# Fitting a nanobody to the helix and strand of an HMA domain

How can a binder grip a surface where acidic side chains and polar amides lie among a few greasy groups? Covering a polar group costs it its water, so hydrophobic packing has to be balanced with hydrogen bonds and suitable charges. The target here is an HMA domain-containing protein from Bacteroidota, and the binder is a nanobody. All structures and effects on binding are computed predictions, not measurements.

Target: MKRLILIMLICITNLAFGQINNKKIETVKIQTSAICDMCEDLIVQQNLAFEKGVRYAEMDLKTGVLTVNYRKDKTSVSHLRSLISSLGYRADSVKADSLAYENLHFCCKKPFEDEK

Starting nanobody: QVQLQESGGGLVQAGGSLRLSCAASGRTFSDYNMGWFRQAPGKEREFVAAIFSISGGTKYVDSVKGRFTISRDNSKNTVYLEMNSLKPEDTAVYYCGAKEPVYRYSEWLNAADYWGQGTQVTVSS

A model of the two together, with the target as the first chain:
Amino acid sequence: MKRLILIMLICITNLAFGQINNKKIETVKIQTSAICDMCEDLIVQQNLAFEKGVRYAEMDLKTGVLTVNYRKDKTSVSHLRSLISSLGYRADSVKADSLAYENLHFCCKKPFEDEK
Amino acid sequence: QVQLQESGGGLVQAGGSLRLSCAASGRTFSDYNMGWFRQAPGKEREFVAAIFSISGGTKYVDSVKGRFTISRDNSKNTVYLEMNSLKPEDTAVYYCGAKEPVYRYSEWLNAADYWGQGTQVTVSS
């Protein structure tokens, strides 16, 4: 009787703590319109690296796909998409902010502008 | 490997100015994002300013915007922090930090790959 109650209490507490920890962290892939290392620098190095809850981020410049590992209690995919849009890039179905796009470095719009 | 050495700290009256320097030795200084951090007694180290290697962009904590300017000179392997209109609350040990542009863990605010030893800045009222 006493052993079964103690085992149940230990199991219940471990399950609750384990599930909470496991559900706080997620990884998402976001399709962006990024095409050059200036884009990665703006999105990842200047912004995501300072975003509360983002644990790491990596941009694949061949595809524009951004991988973000984040804490769900600190931020969300919806917030991440909005942030990327505010920087002038498409993020999945969220369109780029038009003004921010126009202010992007030429390699993000016209890779060969001012070449020569 | 990068070794960092800060200089230019000292005692200054409120409203005064200082220019901190961080000399880097080792390979590929121009490849690193560079930052300044500060730690007041009994407080956690906090981010002050960063300059990014690819774009040359800058970022500042709100409390120093308009007063502090970060810059770098790749030919001298040196990053600078020009501090104007200094206030007593700017009193801290100032650290130079270097980070490779590969972002792996946690907020940049405390995540440099290399640190200097620090330089004391004291602002008297």

Numbering runs sequentially along each chain, without an antibody scheme. The site comprises a helical stretch of the target, from Asp37 to Phe50, and a strand from Arg55 to Asp60. Every edit is in the nanobody, and each mutant is compared with the baseline, the best design so far.

## CDR2 against the helical stretch

The first mutant combines Phe52 to Tyr in CDR2 with Leu109 to Tyr in CDR3. Phe52 packs against target Gln45, Gln46 and Phe50, while Leu109 has no consistent contact. The calculation strongly disfavors the pair and finds no reliable binding pose. The added hydroxyl may fit poorly at 52, though either edit could be responsible.

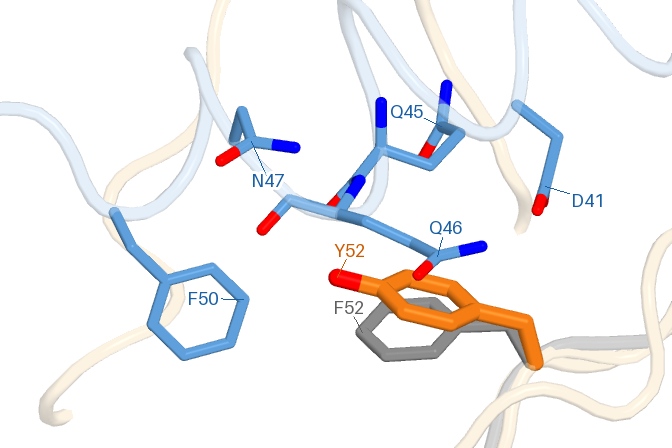
Phe52 to Tyr near target Gln45, Gln46 and Phe50, with the old side chain gray, the new one orange and target residues blue. In every panel, a dashed line is a polar contact in that particular model; only those that persist from model to model count as bonds in the text.

Next, Phe52 to Leu accompanies Arg104 to Phe, at a CDR3 position that only grazes target Arg55 and Tyr56. The predicted loss is large, and the pose becomes uncertain. Leucine is hydrophobic but lacks a flat ring, which may matter here, as may the charge removed at 104.

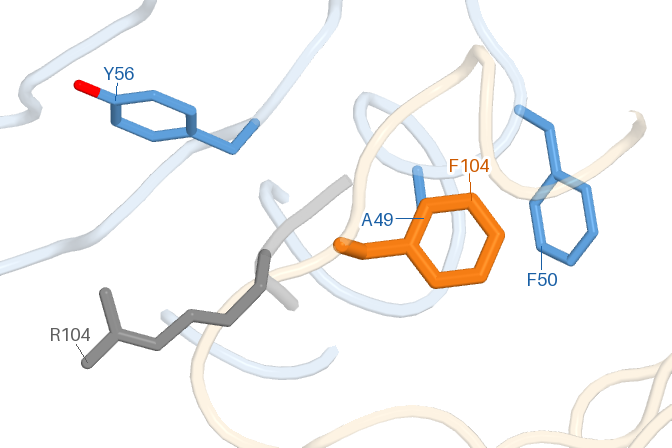
Arg104 to Phe, with target Ala49, Phe50 and Tyr56.

Lys59 to Met alters a CDR2 residue that lies against target Phe50 and hydrogen-bonds to the backbone of Gln46. This edit alone is predicted to weaken binding greatly, leaving no dependable pose. Methionine offers a similar flexible chain without the amino group, so the hydrogen bond or the charge probably matters.

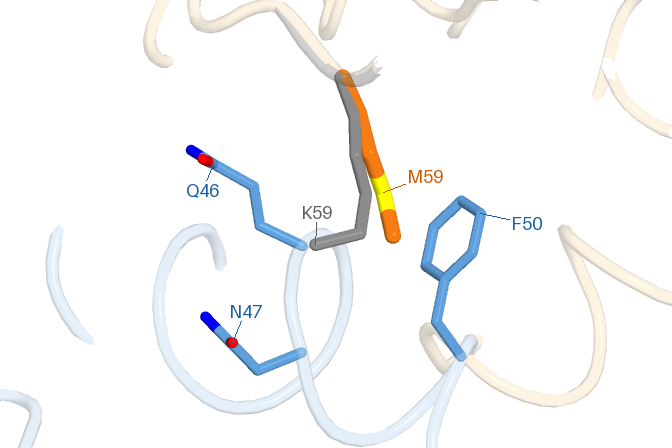
Lys59 to Met, with target Gln46, Asn47 and Phe50.

## The CDR2 and CDR3 loops across the site

Tyr103 to Met replaces a CDR3 ring that brushes target Gln45, Tyr56 and Ala57. Predicted binding is essentially unchanged. Met103 packs on target Glu58, and the nanobody's Arg104 gains a salt bridge to that glutamate, yet these contacts bring no net benefit. The baseline stays.

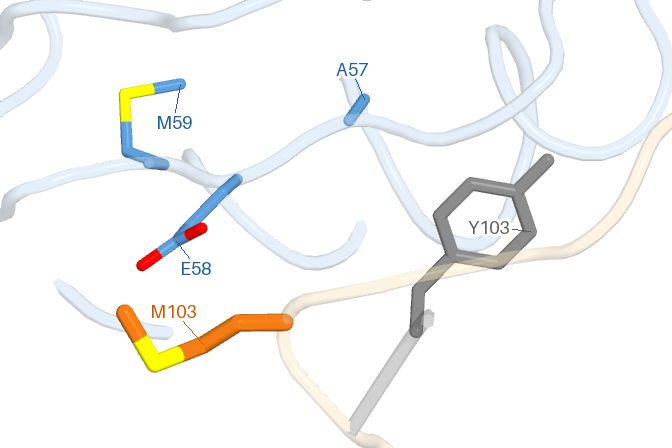
Tyr103 to Met, with target Ala57, Glu58 and Met59.

In CDR2, Ile54 rests on target Asp37, Met38 and Asp41, and the edit is Ile54 to Asn. The result is a predicted loss, with no trustworthy pose. Despite the nearby acids, a small polar amide seems a poor substitute for a side chain that can cover methionine.

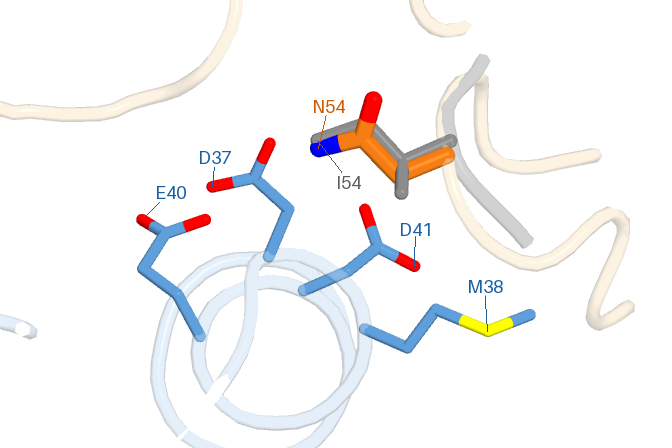
Ile54 to Asn, with target Asp37, Met38, Glu40 and Asp41.

Phe52 to Tyr returns, again changing the ring beside target Phe50, now with Arg104 to Lys at the light contact with the strand. The calculation heavily disfavors this mutant and cannot place it confidently. Keeping a positive charge at 104 is not enough to make the combination work.

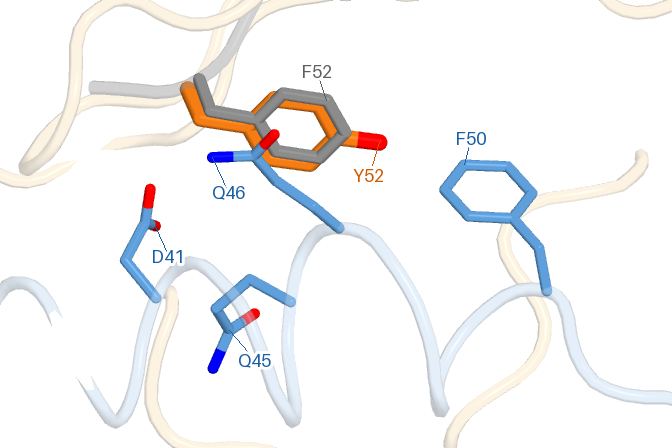
Phe52 to Tyr, with target Asp41, Gln45, Gln46 and Phe50.

Another mutant pairs Phe52 to Tyr with Glu107 to Met, in CDR3, where the glutamate skims target Ala49 and Val54. A large predicted loss follows, again without a settled pose. Tyr52 has now fared badly with three different partners, which points to the hydroxyl, perhaps through crowding or burial without a hydrogen bond.

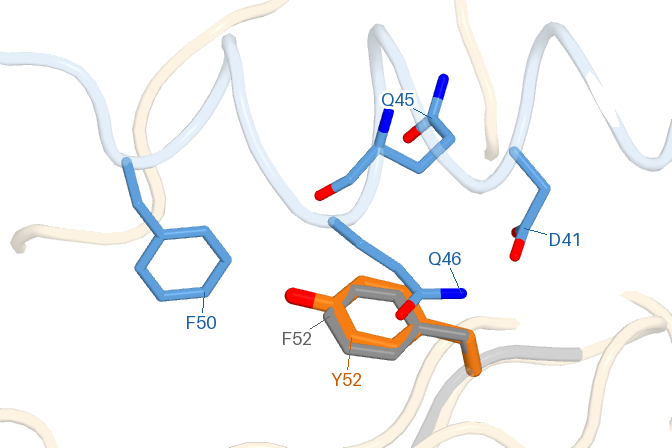
Phe52 to Tyr amid target Asp41, Gln45, Gln46 and Phe50.

Tyr103 to Gln and Leu109 to Pro change one residue that touches the target lightly and one that has no steady contact. The calculation is indifferent, so neither is kept. Gln103 just reaches target Ala57, Pro109 stays unengaged, and the nanobody's Ser106 loses its backbone hydrogen bond to target Arg55. Both positions appear tolerant in this setting.

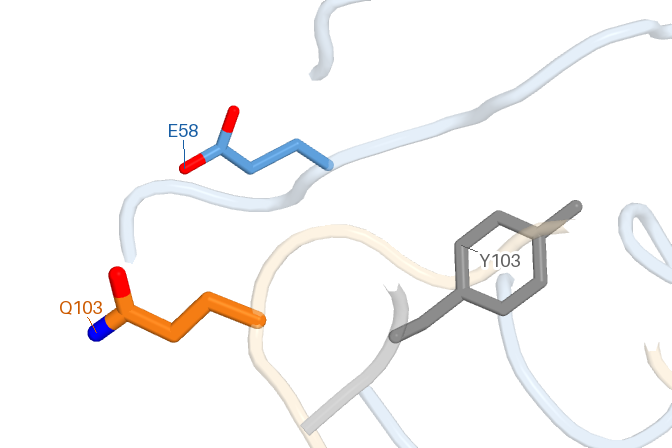
Tyr103 to Gln, with target Glu58.

Gly57 to Ser, in CDR2, comes with Ser106 to Tyr, in CDR3. The glycine grazes target Gln46, and the serine pairs backbone to backbone with target Arg55. This mutant is predicted to strengthen binding and becomes the baseline. Ser57 remains peripheral, while Tyr106 packs against target Tyr56 in place of the backbone bond. The aromatic contact is a plausible cause, although the edits are not tested separately.

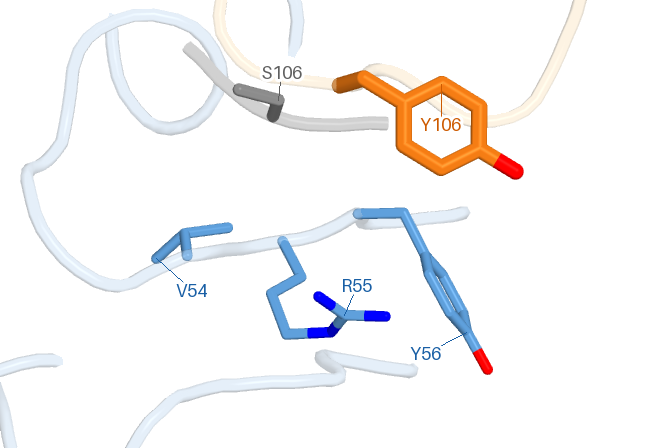
Ser106 to Tyr, with target Val54, Arg55 and Tyr56.

## Around the target's Met38, Phe50 and Tyr56

In this baseline, Ile54 packs on target Asp37 and Asp41 but no longer on Met38. The edit Ile54 to Leu is favored by the calculation and is carried forward. Leu54 contacts Met38 as well as the aspartates. Branching farther from the backbone probably puts its hydrophobic bulk within better reach of the methionine.

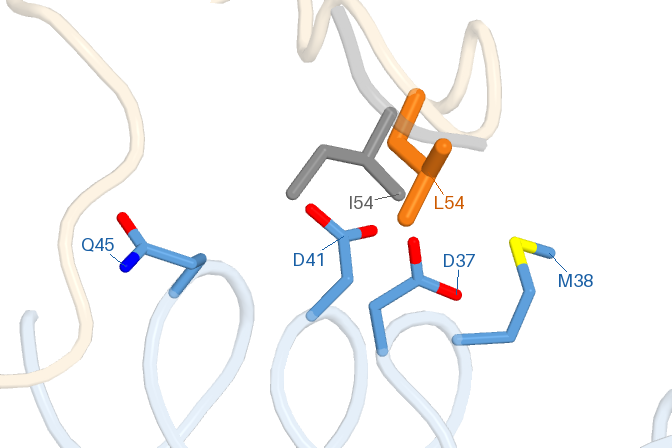
Ile54 to Leu, with target Asp37, Met38, Asp41 and Gln45.

Phe52 to Leu, at the contact with target Gln45, Gln46 and Phe50, is now combined with Val102 to Pro, at a CDR3 residue barely reaching Glu40 and Gln45. Binding is predicted to weaken sharply, and no clear pose emerges. Losing the ring is again a likely cause, but proline could also distort CDR3.

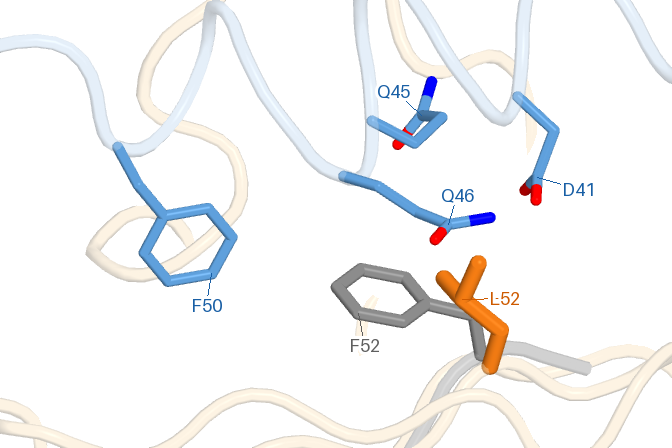
Phe52 to Leu, with target Asp41, Gln45, Gln46 and Phe50.

Phe52 to Ser shrinks the same ring position, alongside Arg104 to Lys. By now Arg104 packs on target Tyr56 and Glu58 and forms a salt bridge with the latter. The pair is strongly disfavored by the calculation, with no credible pose. Serine would leave most of the ring's space empty, and lysine may compound the damage.

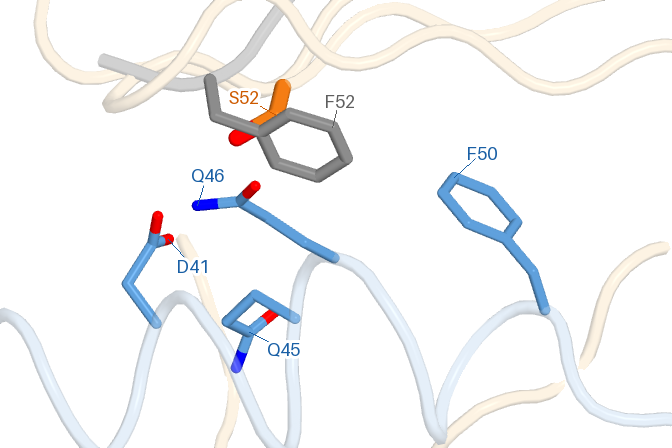
Phe52 to Ser, with target Asp41, Gln45, Gln46 and Phe50.

Leu54 to Phe enlarges the residue over target Asp37, Met38 and Asp41, while Arg104 to Lys swaps the partner of Glu58. Together they give a predicted loss. Phe54 retains leucine's contacts, but Lys104 loses the salt bridge and only brushes the strand. This suggests that arginine's flat guanidinium group matters, without clearing Phe54.

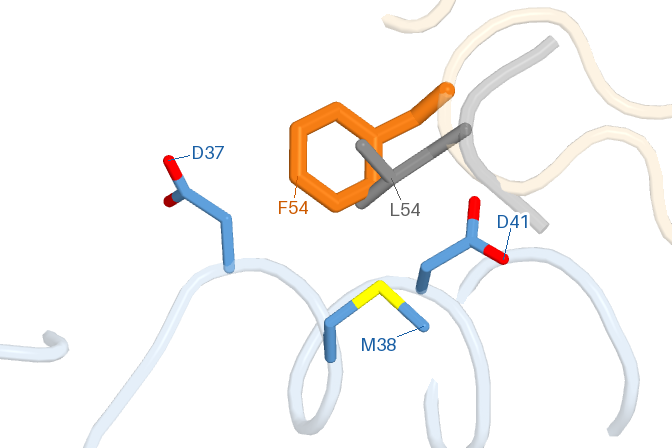
Leu54 to Phe, with target Asp37, Met38 and Asp41.

## CDR3 between the helix and the strand

Glu100 to Lys and Pro101 to Arg both make CDR3 more positive. Glu100 has no regular target contact, and Pro101 only skims target Gln45. The calculation favors the mutant, making it the baseline. Arg101 forms salt bridges with target Glu40 and Asp41 and packs on Gln45, while Lys100 stays unengaged. Charge pairing by the arginine likely helps, and the charge reversal at 100 may also suit this acidic patch.

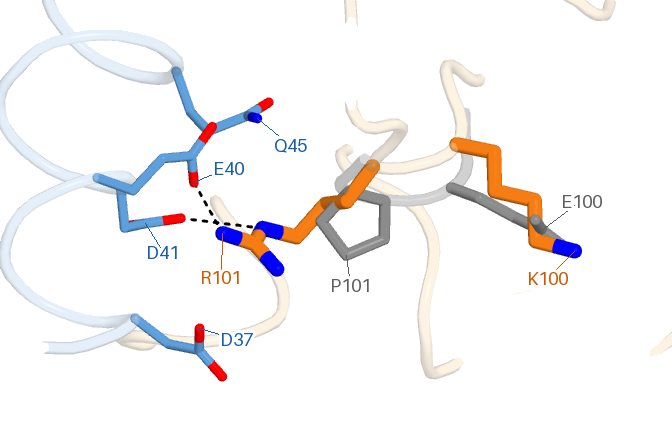
Pro101 to Arg and Glu100 to Lys, with target Asp37, Glu40, Asp41 and Gln45.

Leu54 to His and Arg104 to Tyr place rings at the contacts with target Met38 and with Tyr56 and Glu58, respectively. The predicted loss is severe, and the pose is unresolved. Histidine is more polar than leucine and tyrosine cannot form a salt bridge, so both edits may contribute.

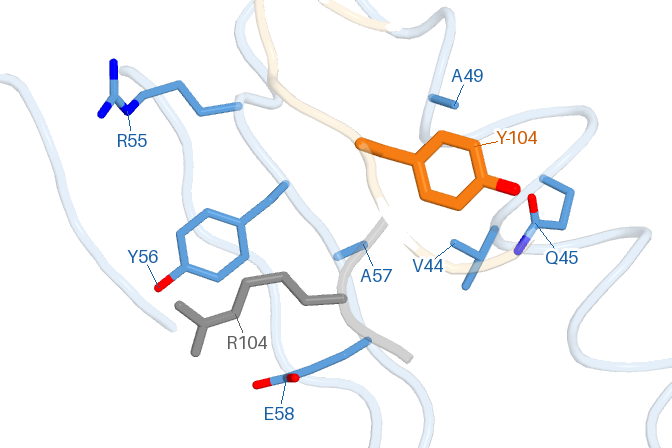
Arg104 to Tyr, with target Tyr56, Ala57, Glu58 and their neighbors.

Leu54 to Tyr, over the Met38 patch, joins Tyr103 to Phe and Tyr105 to Ser. Tyr103 now packs on target Glu58, while Tyr105 lies against Val44, Gln45 and Ala49 and pairs with the backbone of Ala57. The trio is predicted to strengthen binding, and all are kept.

Tyr54 preserves leucine's contacts, and Phe103 extends its packing to target Met59. Ser105 keeps the backbone pairing and hydrogen-bonds to target Gln45. The nanobody's Asn33 loses its bond to Gln45, but its Val102 backbone gains one, and its Trp108 pairs with the backbone of target Ala49. A smaller residue at 105 may let CDR3 settle closer, though no edit can take sole credit.

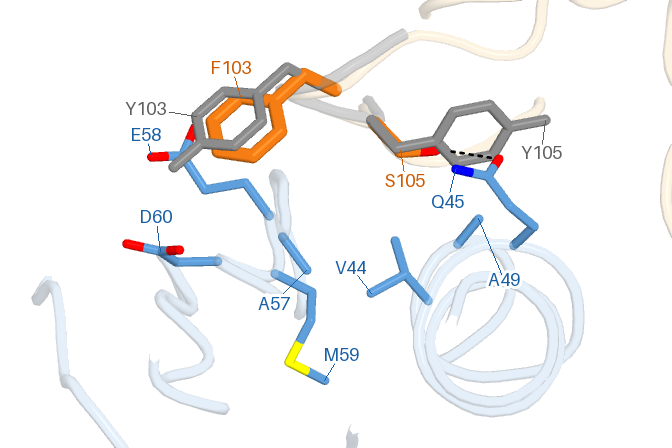
Tyr105 to Ser and Tyr103 to Phe, with target Gln45, Ala57, Glu58, Met59 and their neighbors.

## The assembled interface

This last mutant is the best overall, with a confidently modelled interface and a large predicted gain over the start. It carries Tyr54, Ser57, Lys100, Arg101, Phe103, Ser105 and Tyr106.

Final nanobody: QVQLQESGGGLVQAGGSLRLSCAASGRTFSDYNMGWFRQAPGKEREFVAAIFSYSGSTKYVDSVKGRFTISRDNSKNTVYLEMNSLKPEDTAVYYCGAKKRVFRSYEWLNAADYWGQGTQVTVSS

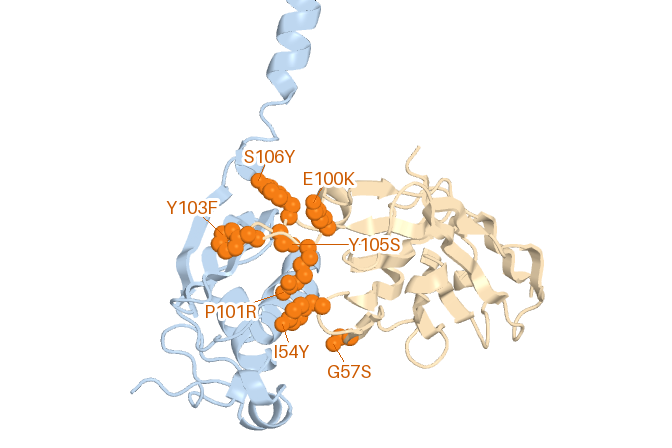
The final complex, with the target pale blue, the nanobody pale orange and the changed side chains as orange spheres.

The predictions favor surrounding target Phe50 with the nanobody's aromatic Phe47, Phe52 and Trp108, together with Lys59, which also bonds to the backbone of target Gln46. On the helix, they favor a substantial, largely hydrophobic side chain at nanobody position 54 over target Met38, with Ser55 and Arg101 answering the nearby acids. Along the target's strand, the preferred design has Arg104 paired with Glu58, Tyr106 against Tyr56, and backbone hydrogen bonds from Ser105 and Glu107. Nanobody position 103 appears more forgiving.

The calculations argue against removing the amino group at 59 or putting a small polar residue at 54. They also caution against replacing Phe52 or Arg104, even conservatively, although those positions are only ever edited together with another.